# Mutating a nanobody against a Paraburkholderia DUF6984 family protein

Target, a DUF6984 family protein from Paraburkholderia: MLRQLTEGETAFIRQIASRLEPADGERLLSDLACARAESQLEDGSLVHFYLDGYVRPAHVGQHTFPFEGRLTDADGAAVCVLLFADPGNRLLELEFLRWADGYLQGPDWATLQIVVKPSPL

Starting nanobody, numbered sequentially like the target: QVQLQESGGGLVQAGGSLRLSCAASGRDFDRLTIGWFRQAPGKEREFVAAVKIIIGKTYYADSVKGRFTISRDNAKNTVFLQMNSLKPEDTAVYYCAGYSGNRYVYNEEDYEYWGKGTQVTVSS

Predicted complex (target, then binder):
């Protein structure tokens, strides 16, 4: 079911936009203004964004924005939240990744800290 | 939509080393958890090791901690299992497996994608 973004989702995206080069940040904020969301997994850990009036490029890939969120799940487990863009650099998906075993319980957005995404191992 | 292919199995003497490779094809490699299970003749398939790719978090069965190391090469969409100090008890078919999202890493039923397996035989 398509829905409006939550306050946490919106704030996270705005914070990433403020850290990007100006043109990239403006594009992300424009995407946010026309975005609706749909959770793809029962635990809420994968959210897909639909942008009004935008036809995405052929389904050929994705990349992260160069920042990640770090926050705490309801049970105290560490969580990484990532924001993804499509090949056209348009807002695509948000994903929560738990460090502990098991499903996402309820990430606490009040614990959010934004850091530069580390280099791959 | 993800396909997994193991390689690197074979015969090795006890105390030796072997490195297994799991090449993933398909999209979104960095968003997977990829791991290894093994099945010895007459036994249930058991968890060995896994890595949640994008954040680098690793998981190990107690029986292999300190001897096996899981790692990744994101440029080649490949996960490696370095197996050192091998014992006859490590003899099994080793399967590469994977899933997306947050699931129970130790439970084989949570894994969506499976390779065909590669034989590892450790002689005494």
């Amino acid at each position: 079911m398509l829905r409006q973004l939550t306050e946490g989702e919106t704030a996270f995206i705005r914070q990433i936009a403020s850290r990007l080069e100006p043109a990239d940040g403006e594009r992300l904020l424009s995407d946010l203004a026309c975005a609706r969301a749909e959770s793809q997994l029962e635990d809420g850990s994968l959210v897909h964004f639909y942008l009004d009036g935008y036809v995405r490029p052929a389904h050929v890939g994705q990349h992260t924005f160069p920042f990640e969120g770090r926050l705490t799940d309801a049970d105290g487990a560490a969580v990484c939240v990532l924001l993804f863009a499509d090949p056209g650099n348009r807002l695509l998906e948000l994903e929560f990744l738990r460090w502990a075993d098991g499903y996402l319980q309820g990430p606490d957005w009040a614990t959010l800290q934004i850091v530069v995404k580390p280099s791959p191992l | 939509q993800v396909q997994l292919q193991e390689s690197g199995g074979g015969l090795v003497q006890a105390g030796g080393s072997l490195r297994l490779s799991c090449a993933a094809s398909g999209r979104d490699f960095d968003r997977l958890t990829i791991g290894w299970f093994r099945q010895a003749p007459g036994k249930e398939r058991e968890f060995v090791a896994a890595v949640k790719i994008i954040i680098g978090k690793t998981y190990y069965a107690d029986s292999v901690k300190g001897r096996f190391t899981i790692s990744r090469d994101n440029a080649k969409n490949t996960v490696f299992l370095q197996m050192n100090s091998l014992k006859p008890e490590d003899t099994a078919v080793y399967y590469c497996a994977g899933y997306s999202g947050n699931r129970y890493v130790y439970n084989e039923e949570d894994y969506e994608y499976w390779g065909k397996g590669t034989q590892v035989t450790v002689s005494s």

All structures and outcomes here come from computation, not from binding measurements.

## Variant 1

Arg31Asn (CDR1), Ile54Phe (CDR2) and Arg103Thr (CDR3) are together predicted to be very harmful relative to the starting design, the initial reference. In that design, Arg31 forms salt bridges with target Glu93 and Glu95, Ile54 contacts target Leu82, Phe84, Leu97 and Lys117, and Arg103 lies against target Tyr103. Neutral asparagine cannot make salt bridges, a plausible cost, but the variant yields no reliable pose to inspect.

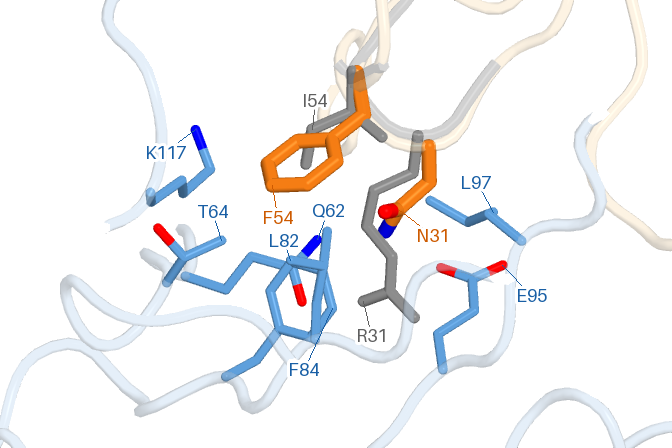
Ile54Phe and Arg31Asn overlaid on the reference pose near target Phe84, Glu95 and Leu97, with old side chains gray, new ones orange and target residues blue. Dashes in these pictures mark polar contacts in a single prediction; a bond that most other predictions lack is treated as absent in the text.

## Variant 2

Val105Leu with Tyr106Arg, both in CDR3, is predicted to be strongly harmful. Both original residues rest against target Asp101, and Val105 also hydrogen-bonds to it through its backbone. Arginine might seem a natural partner for aspartate, yet the model cannot place this variant with confidence.

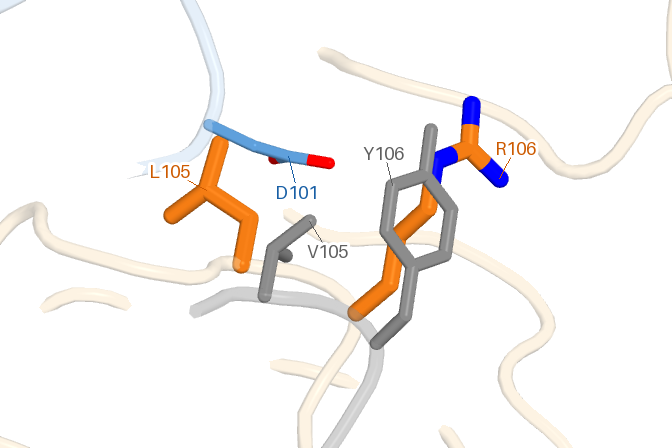
Tyr106Arg and Val105Leu beside target Asp101.

## Variant 3

In CDR1, Arg27Gln plus Arg31Phe is also predicted to do great harm. The reference's Arg27 touches target Val60, while Arg31 hydrogen-bonds to target Gln62 and lies against Phe84. Phenylalanine could preserve aromatic packing, but offers nothing to target Glu93 and Glu95. No dependable pose emerges to test that explanation.

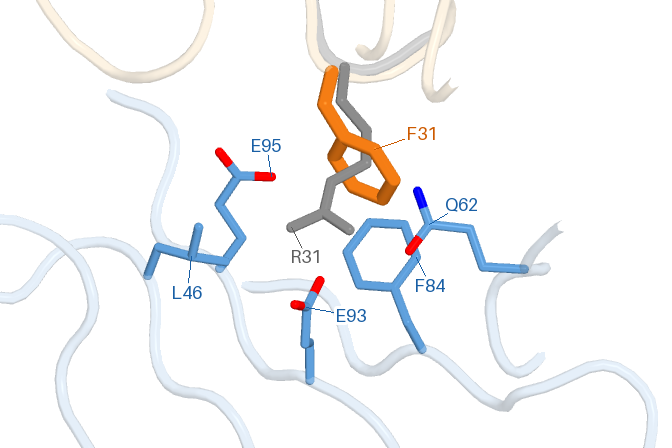
Arg31Phe overlaid on the reference pose near target Gln62, Phe84, Glu93 and Glu95.

## Variant 4

Ile54Met and Tyr59Phe, in CDR2, are predicted to be helpful, and this variant becomes the reference. Met54 keeps target Leu82, Phe84 and Leu97 while exchanging Lys117 for Thr64. Its flexible, unbranched chain may fit this hydrophobic patch better.

Lacking a hydroxyl, Phe59 gives up the hydrogen bond to the backbone of target Trp99 and rests on Ala100. Binder Lys52 gains a bond to the backbone of target Arg98. Either mutation could account for the improvement.

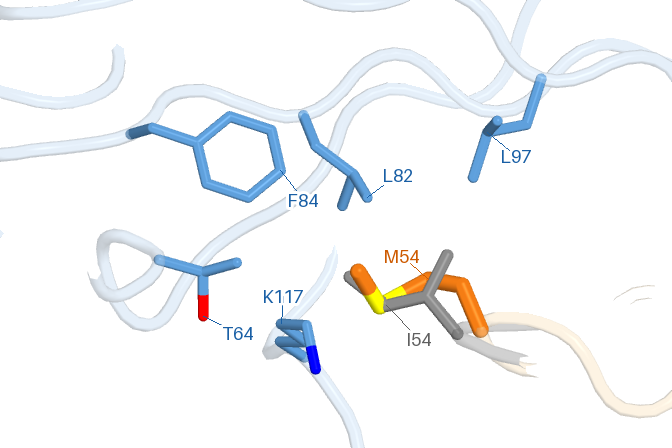
Ile54Met among target Thr64, Leu82, Phe84, Leu97 and Lys117.

## Variant 5

The CDR3 combination Ser100Tyr, Val105Leu and Asp110Glu is predicted to be severely harmful. In the reference, Ser100 has no stable target contact, Val105 hydrogen-bonds to target Asp101, and Asp110 to target Tyr103. A bulky tyrosine might disturb the loop's shape, but the pose is too uncertain to tell.

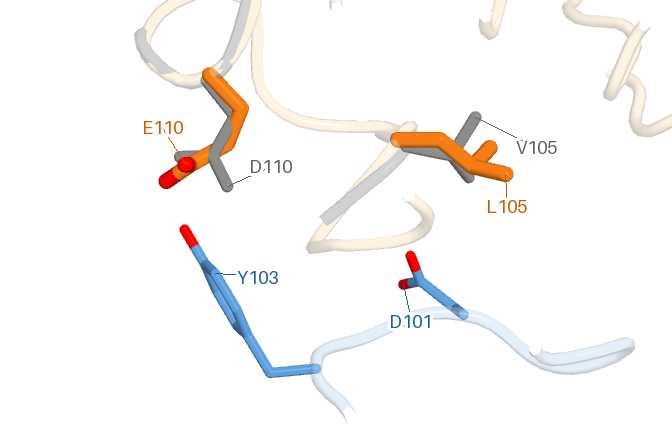
Asp110Glu and Val105Leu overlaid on the reference pose near target Asp101 and Tyr103.

## Variant 6

Tyr99Phe, Tyr104Arg and Asp110Glu, all in CDR3, are predicted to be helpful as a set and are carried forward. Binder position 99 makes no lasting target contact before or after. Tyr104 lay against target Gly102 and Tyr103, whereas Arg104 only grazes these and Asp101. Glu110 preserves the hydrogen bond to target Tyr103.

These contacts do not explain the gain, which may be indirect: binder Arg27 now hydrogen-bonds to target His59, and binder Phe59 reaches target Asp101.

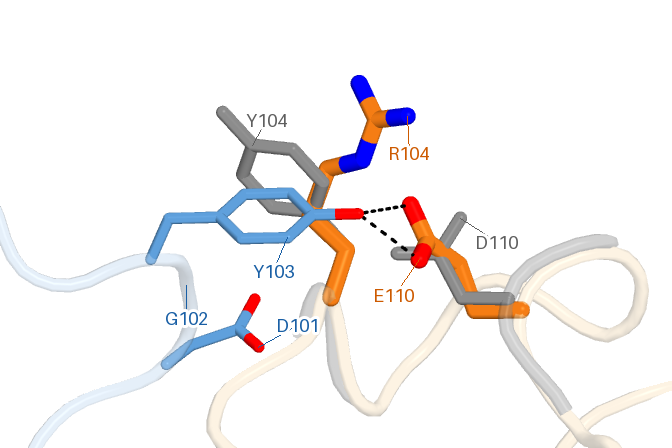
Tyr104Arg and Asp110Glu near target Asp101, Gly102 and Tyr103.

## Variant 7

Pairing Arg31Ser in CDR1 with Lys52Arg in CDR2 is predicted to be highly harmful. Arg52 keeps the bond to the backbone of target Arg98 and adds contact with Leu97. Short, neutral Ser31, however, merely brushes target Glu95, losing the salt bridges and the contacts with Gln62 and Phe84. This looks like the main cost, although binder Arg27 also leaves target His59, and Met54 leaves target Thr64.

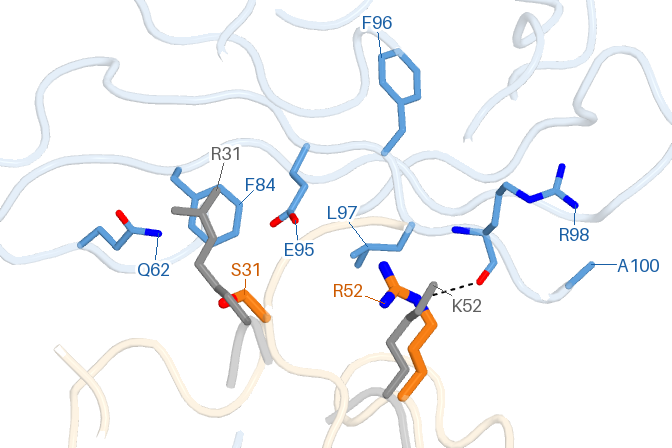
Arg31Ser and Lys52Arg near target Gln62, Phe84, Glu95, Leu97 and Arg98.

## Variant 8

Arg27Lys (CDR1) and Arg103Phe (CDR3) are jointly predicted to be very harmful. The reference's Arg27 hydrogen-bonds to target His59 and the Val60 backbone, while Arg103 pairs backbone to backbone with target Gly102. Lysine keeps the charge but has fewer hydrogen-bond donors, and phenylalanine drops the charge altogether. Without a trustworthy pose, the cause stays open.

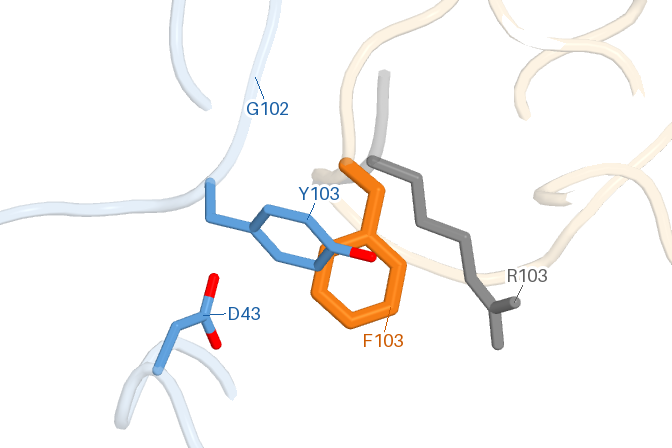
Arg103Phe overlaid on the reference pose near target Asp43, Gly102 and Tyr103.

## Variant 9

For Asn102Phe with Tyr106Lys in CDR3, the predicted effect is strongly harmful. Asn102 hydrogen-bonds to the backbone of target Phe96 and Arg98, and Tyr106 rests on target Asp101. A phenyl ring cannot replace an amide's hydrogen bonds and needs more room. That is only an inference, since the binder's placement becomes unreliable.

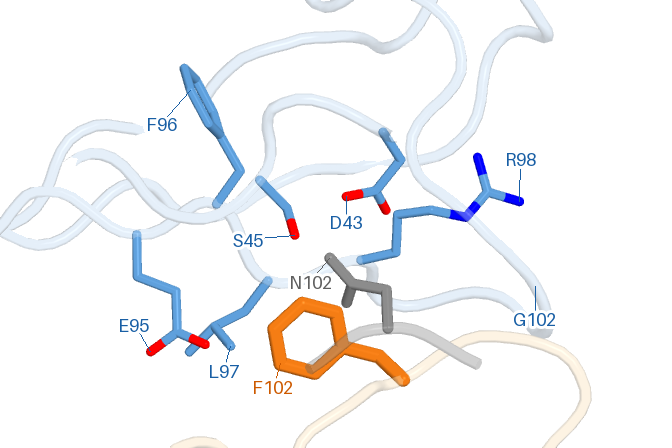
Asn102Phe overlaid on the reference pose near target Phe96, Leu97 and Arg98.

## Variant 10

Asp28Lys in CDR1 and Val105Leu in CDR3 are predicted to be helpful together, giving a new reference. Lys28 lies against target Gln62, to which aspartate hydrogen-bonded. Leu105 retains its backbone bond to target Asp101 and adds packing there. Binder Lys52 gains a bond to the backbone of target Ala100, and Asn102 reaches target Tyr103, while contacts from CDR2 to target Thr64, Leu97 and Asp101 thin out.

Val105Leu also appeared in variants 2 and 5, so their losses probably reflect its companions or the surrounding sequence.

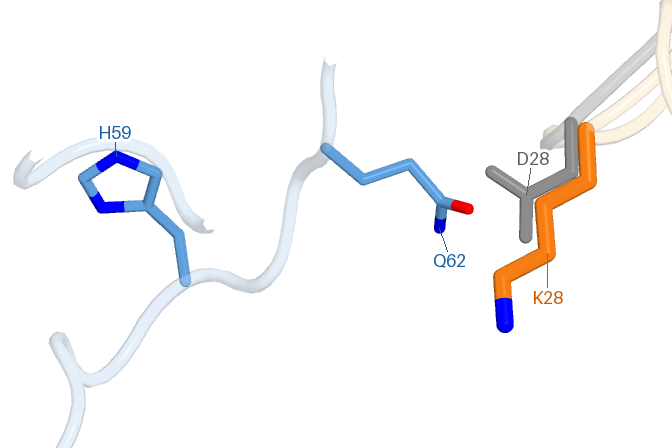
Asp28Lys near target His59 and Gln62.

## Variant 11

Lys28Arg (CDR1) with Ile55Pro (CDR2) is predicted to be harmful. Arg28 makes a hydrogen bond to target Gln62, but Pro55 keeps only target Trp99, losing isoleucine's contact with Cys80. Proline's rigid ring may reshape CDR2: Met54 leaves target Phe84, and Lys52 trades its bond to target Ala100 for contact with Trp99.

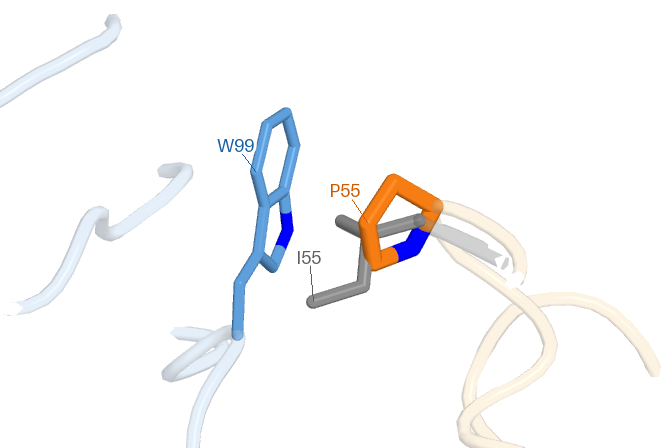
Ile55Pro beside target Trp99, with the old binder overlaid on the new pose.

## Variant 12

Lys28Asn in CDR1 and Glu112Asp in CDR3 are predicted to be harmless, ranking about level with the reference, which is retained. Asn28 hydrogen-bonds to target Gln62 where lysine simply touched it, and binder position 112 has no persistent target contact in either form. A positive charge at binder position 28 thus seems dispensable.

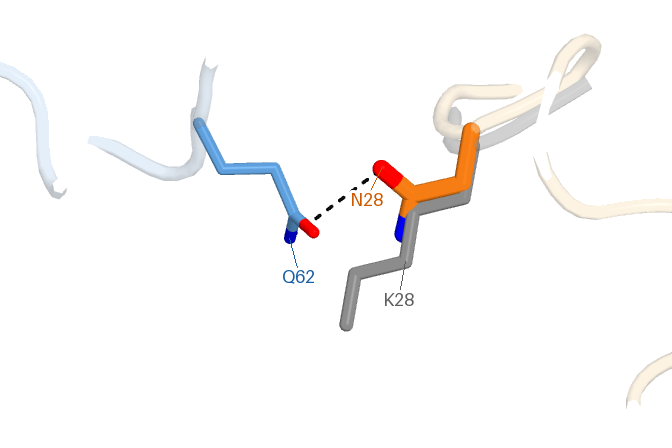
Lys28Asn beside target Gln62.

## Variant 13

Met54Arg in CDR2 plus Arg103Gln in CDR3 is predicted to be severely harmful. Arg54 keeps methionine's hydrophobic partners and even adds a salt bridge to target Glu95. Yet Gln103, though still touching target Tyr103, loses the backbone bond to Gly102. Binder Arg31 also leaves target Phe84, and Lys28 leaves target Gln62. Placing a charge on a hydrophobic patch, or loosening CDR3, may outweigh the new salt bridge.

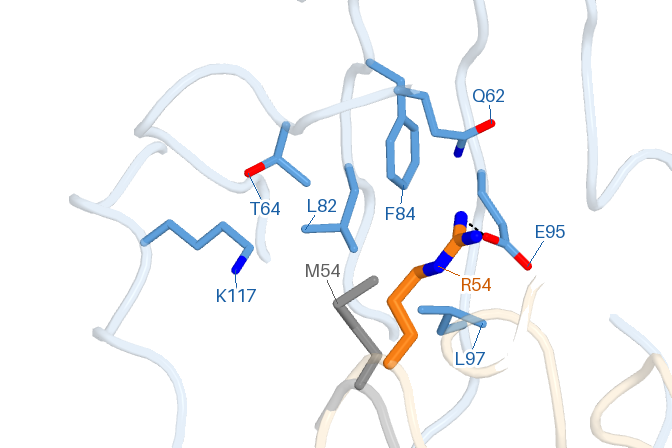
Met54Arg among target Leu82, Phe84, Glu95 and Leu97.

## Variant 14

Met54Ala (CDR2), Gly101Ser and Asn102Val (CDR3) are predicted to do great harm in combination. Alanine is probably too small to cover target Leu82, Phe84 and Leu97. Serine adds bulk where glycine skims target Leu41 and Glu95, and valine lacks asparagine's hydrogen-bonding amide. No credible pose is available to separate these possibilities.

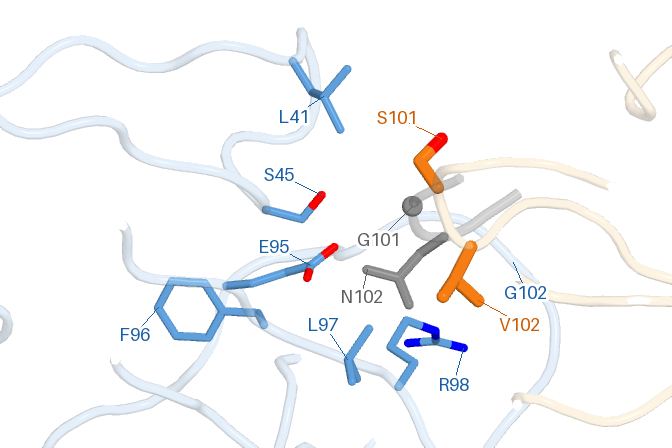
Asn102Val and Gly101Ser overlaid on the reference pose near target Leu41, Glu95, Phe96 and Arg98.

## Variant 15

Together, Lys52Arg in CDR2 and Arg103Tyr and Leu105Tyr in CDR3 are predicted to be highly harmful. The original residues hydrogen-bond, respectively, to the backbone of target Arg98 and Ala100, to Gly102, and to Asp101. New aromatic rings could crowd this target loop, though the model finds no convincing pose.

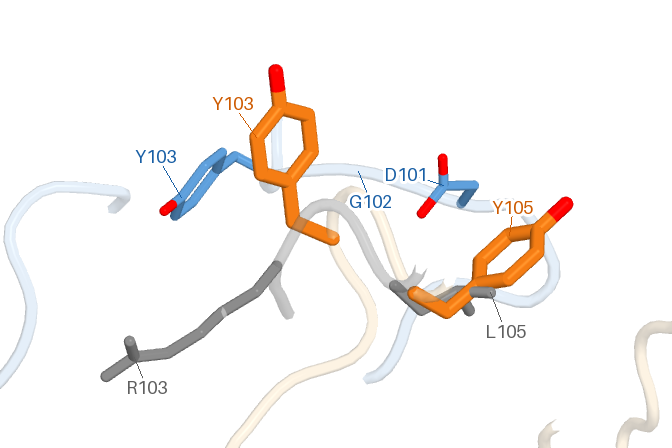
Arg103Tyr and Leu105Tyr overlaid on the reference pose near target Asp101, Gly102 and Tyr103.

## Variant 16

Arg31Lys in CDR1 with Ile55Val in CDR2 is predicted to be very harmful. Lys31 keeps the salt bridges, the hydrogen bond to target Gln62 and the contact with Phe84, but neither it nor Lys28 now packs against Gln62. The shorter Val55 retains target Trp99 and loses Cys80. These modest changes only partly explain so large a drop, and suggest that shape matters alongside charge.

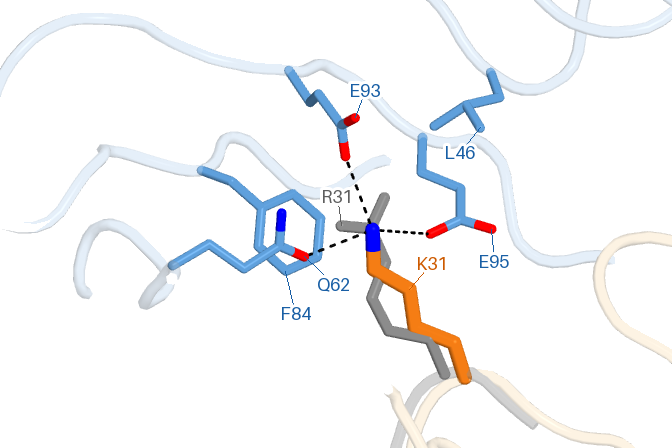
Arg31Lys among target Gln62, Phe84, Glu93 and Glu95.

## The resulting design

Variant 10 is the best overall, predicted to be far better than the start and modelled with a confident interface. It carries Asp28Lys, Ile54Met, Tyr59Phe, Tyr99Phe, Tyr104Arg, Val105Leu and Asp110Glu.

Final sequence: QVQLQESGGGLVQAGGSLRLSCAASGRKFDRLTIGWFRQAPGKEREFVAAVKIMIGKTFYADSVKGRFTISRDNAKNTVFLQMNSLKPEDTAVYYCAGFSGNRRLYNEEEYEYWGKGTQVTVSS

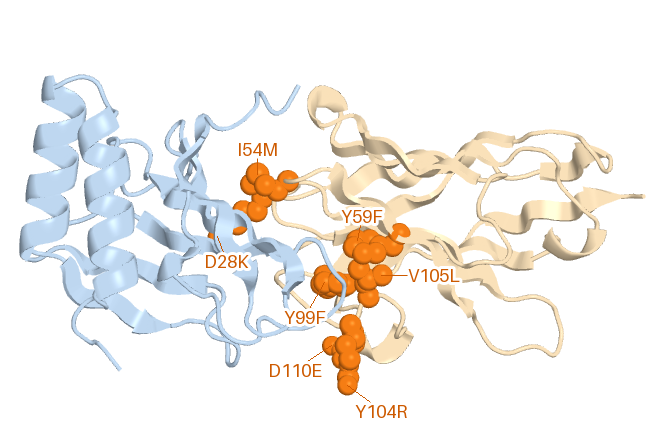
The final complex, with the target pale blue, the binder pale orange and side chains that differ from the start as orange spheres.

## What the predictions favor

Because mutations came in groups, each preference is an inference. In CDR1, the predictions favor arginine at binder position 31, pairing with target Glu93 and Glu95 while lying against Gln62 and Phe84. Position 28 accepts lysine or asparagine.

In CDR2, they favor Met54 on target Leu82, Phe84 and Leu97, Ile55 against target Cys80 and Trp99, and Lys52 bonding to the target backbone. Binder position 59 needs no hydroxyl.

In CDR3, they favor Asn102's amide facing the backbone of target Phe96 and Arg98, and Arg103 alongside target Gly102 and Tyr103. Leu105 and Tyr106 cover target Asp101, while an acidic side chain at 110 bonds to target Tyr103.

Avoid replacing binder Arg31, Asn102 or Arg103, shortening Ile55, or putting a tiny or charged residue at 54. Extra positive charge is no shortcut either: variants with arginine or lysine at binder position 106 are predicted to fare much worse, despite the neighboring target aspartate.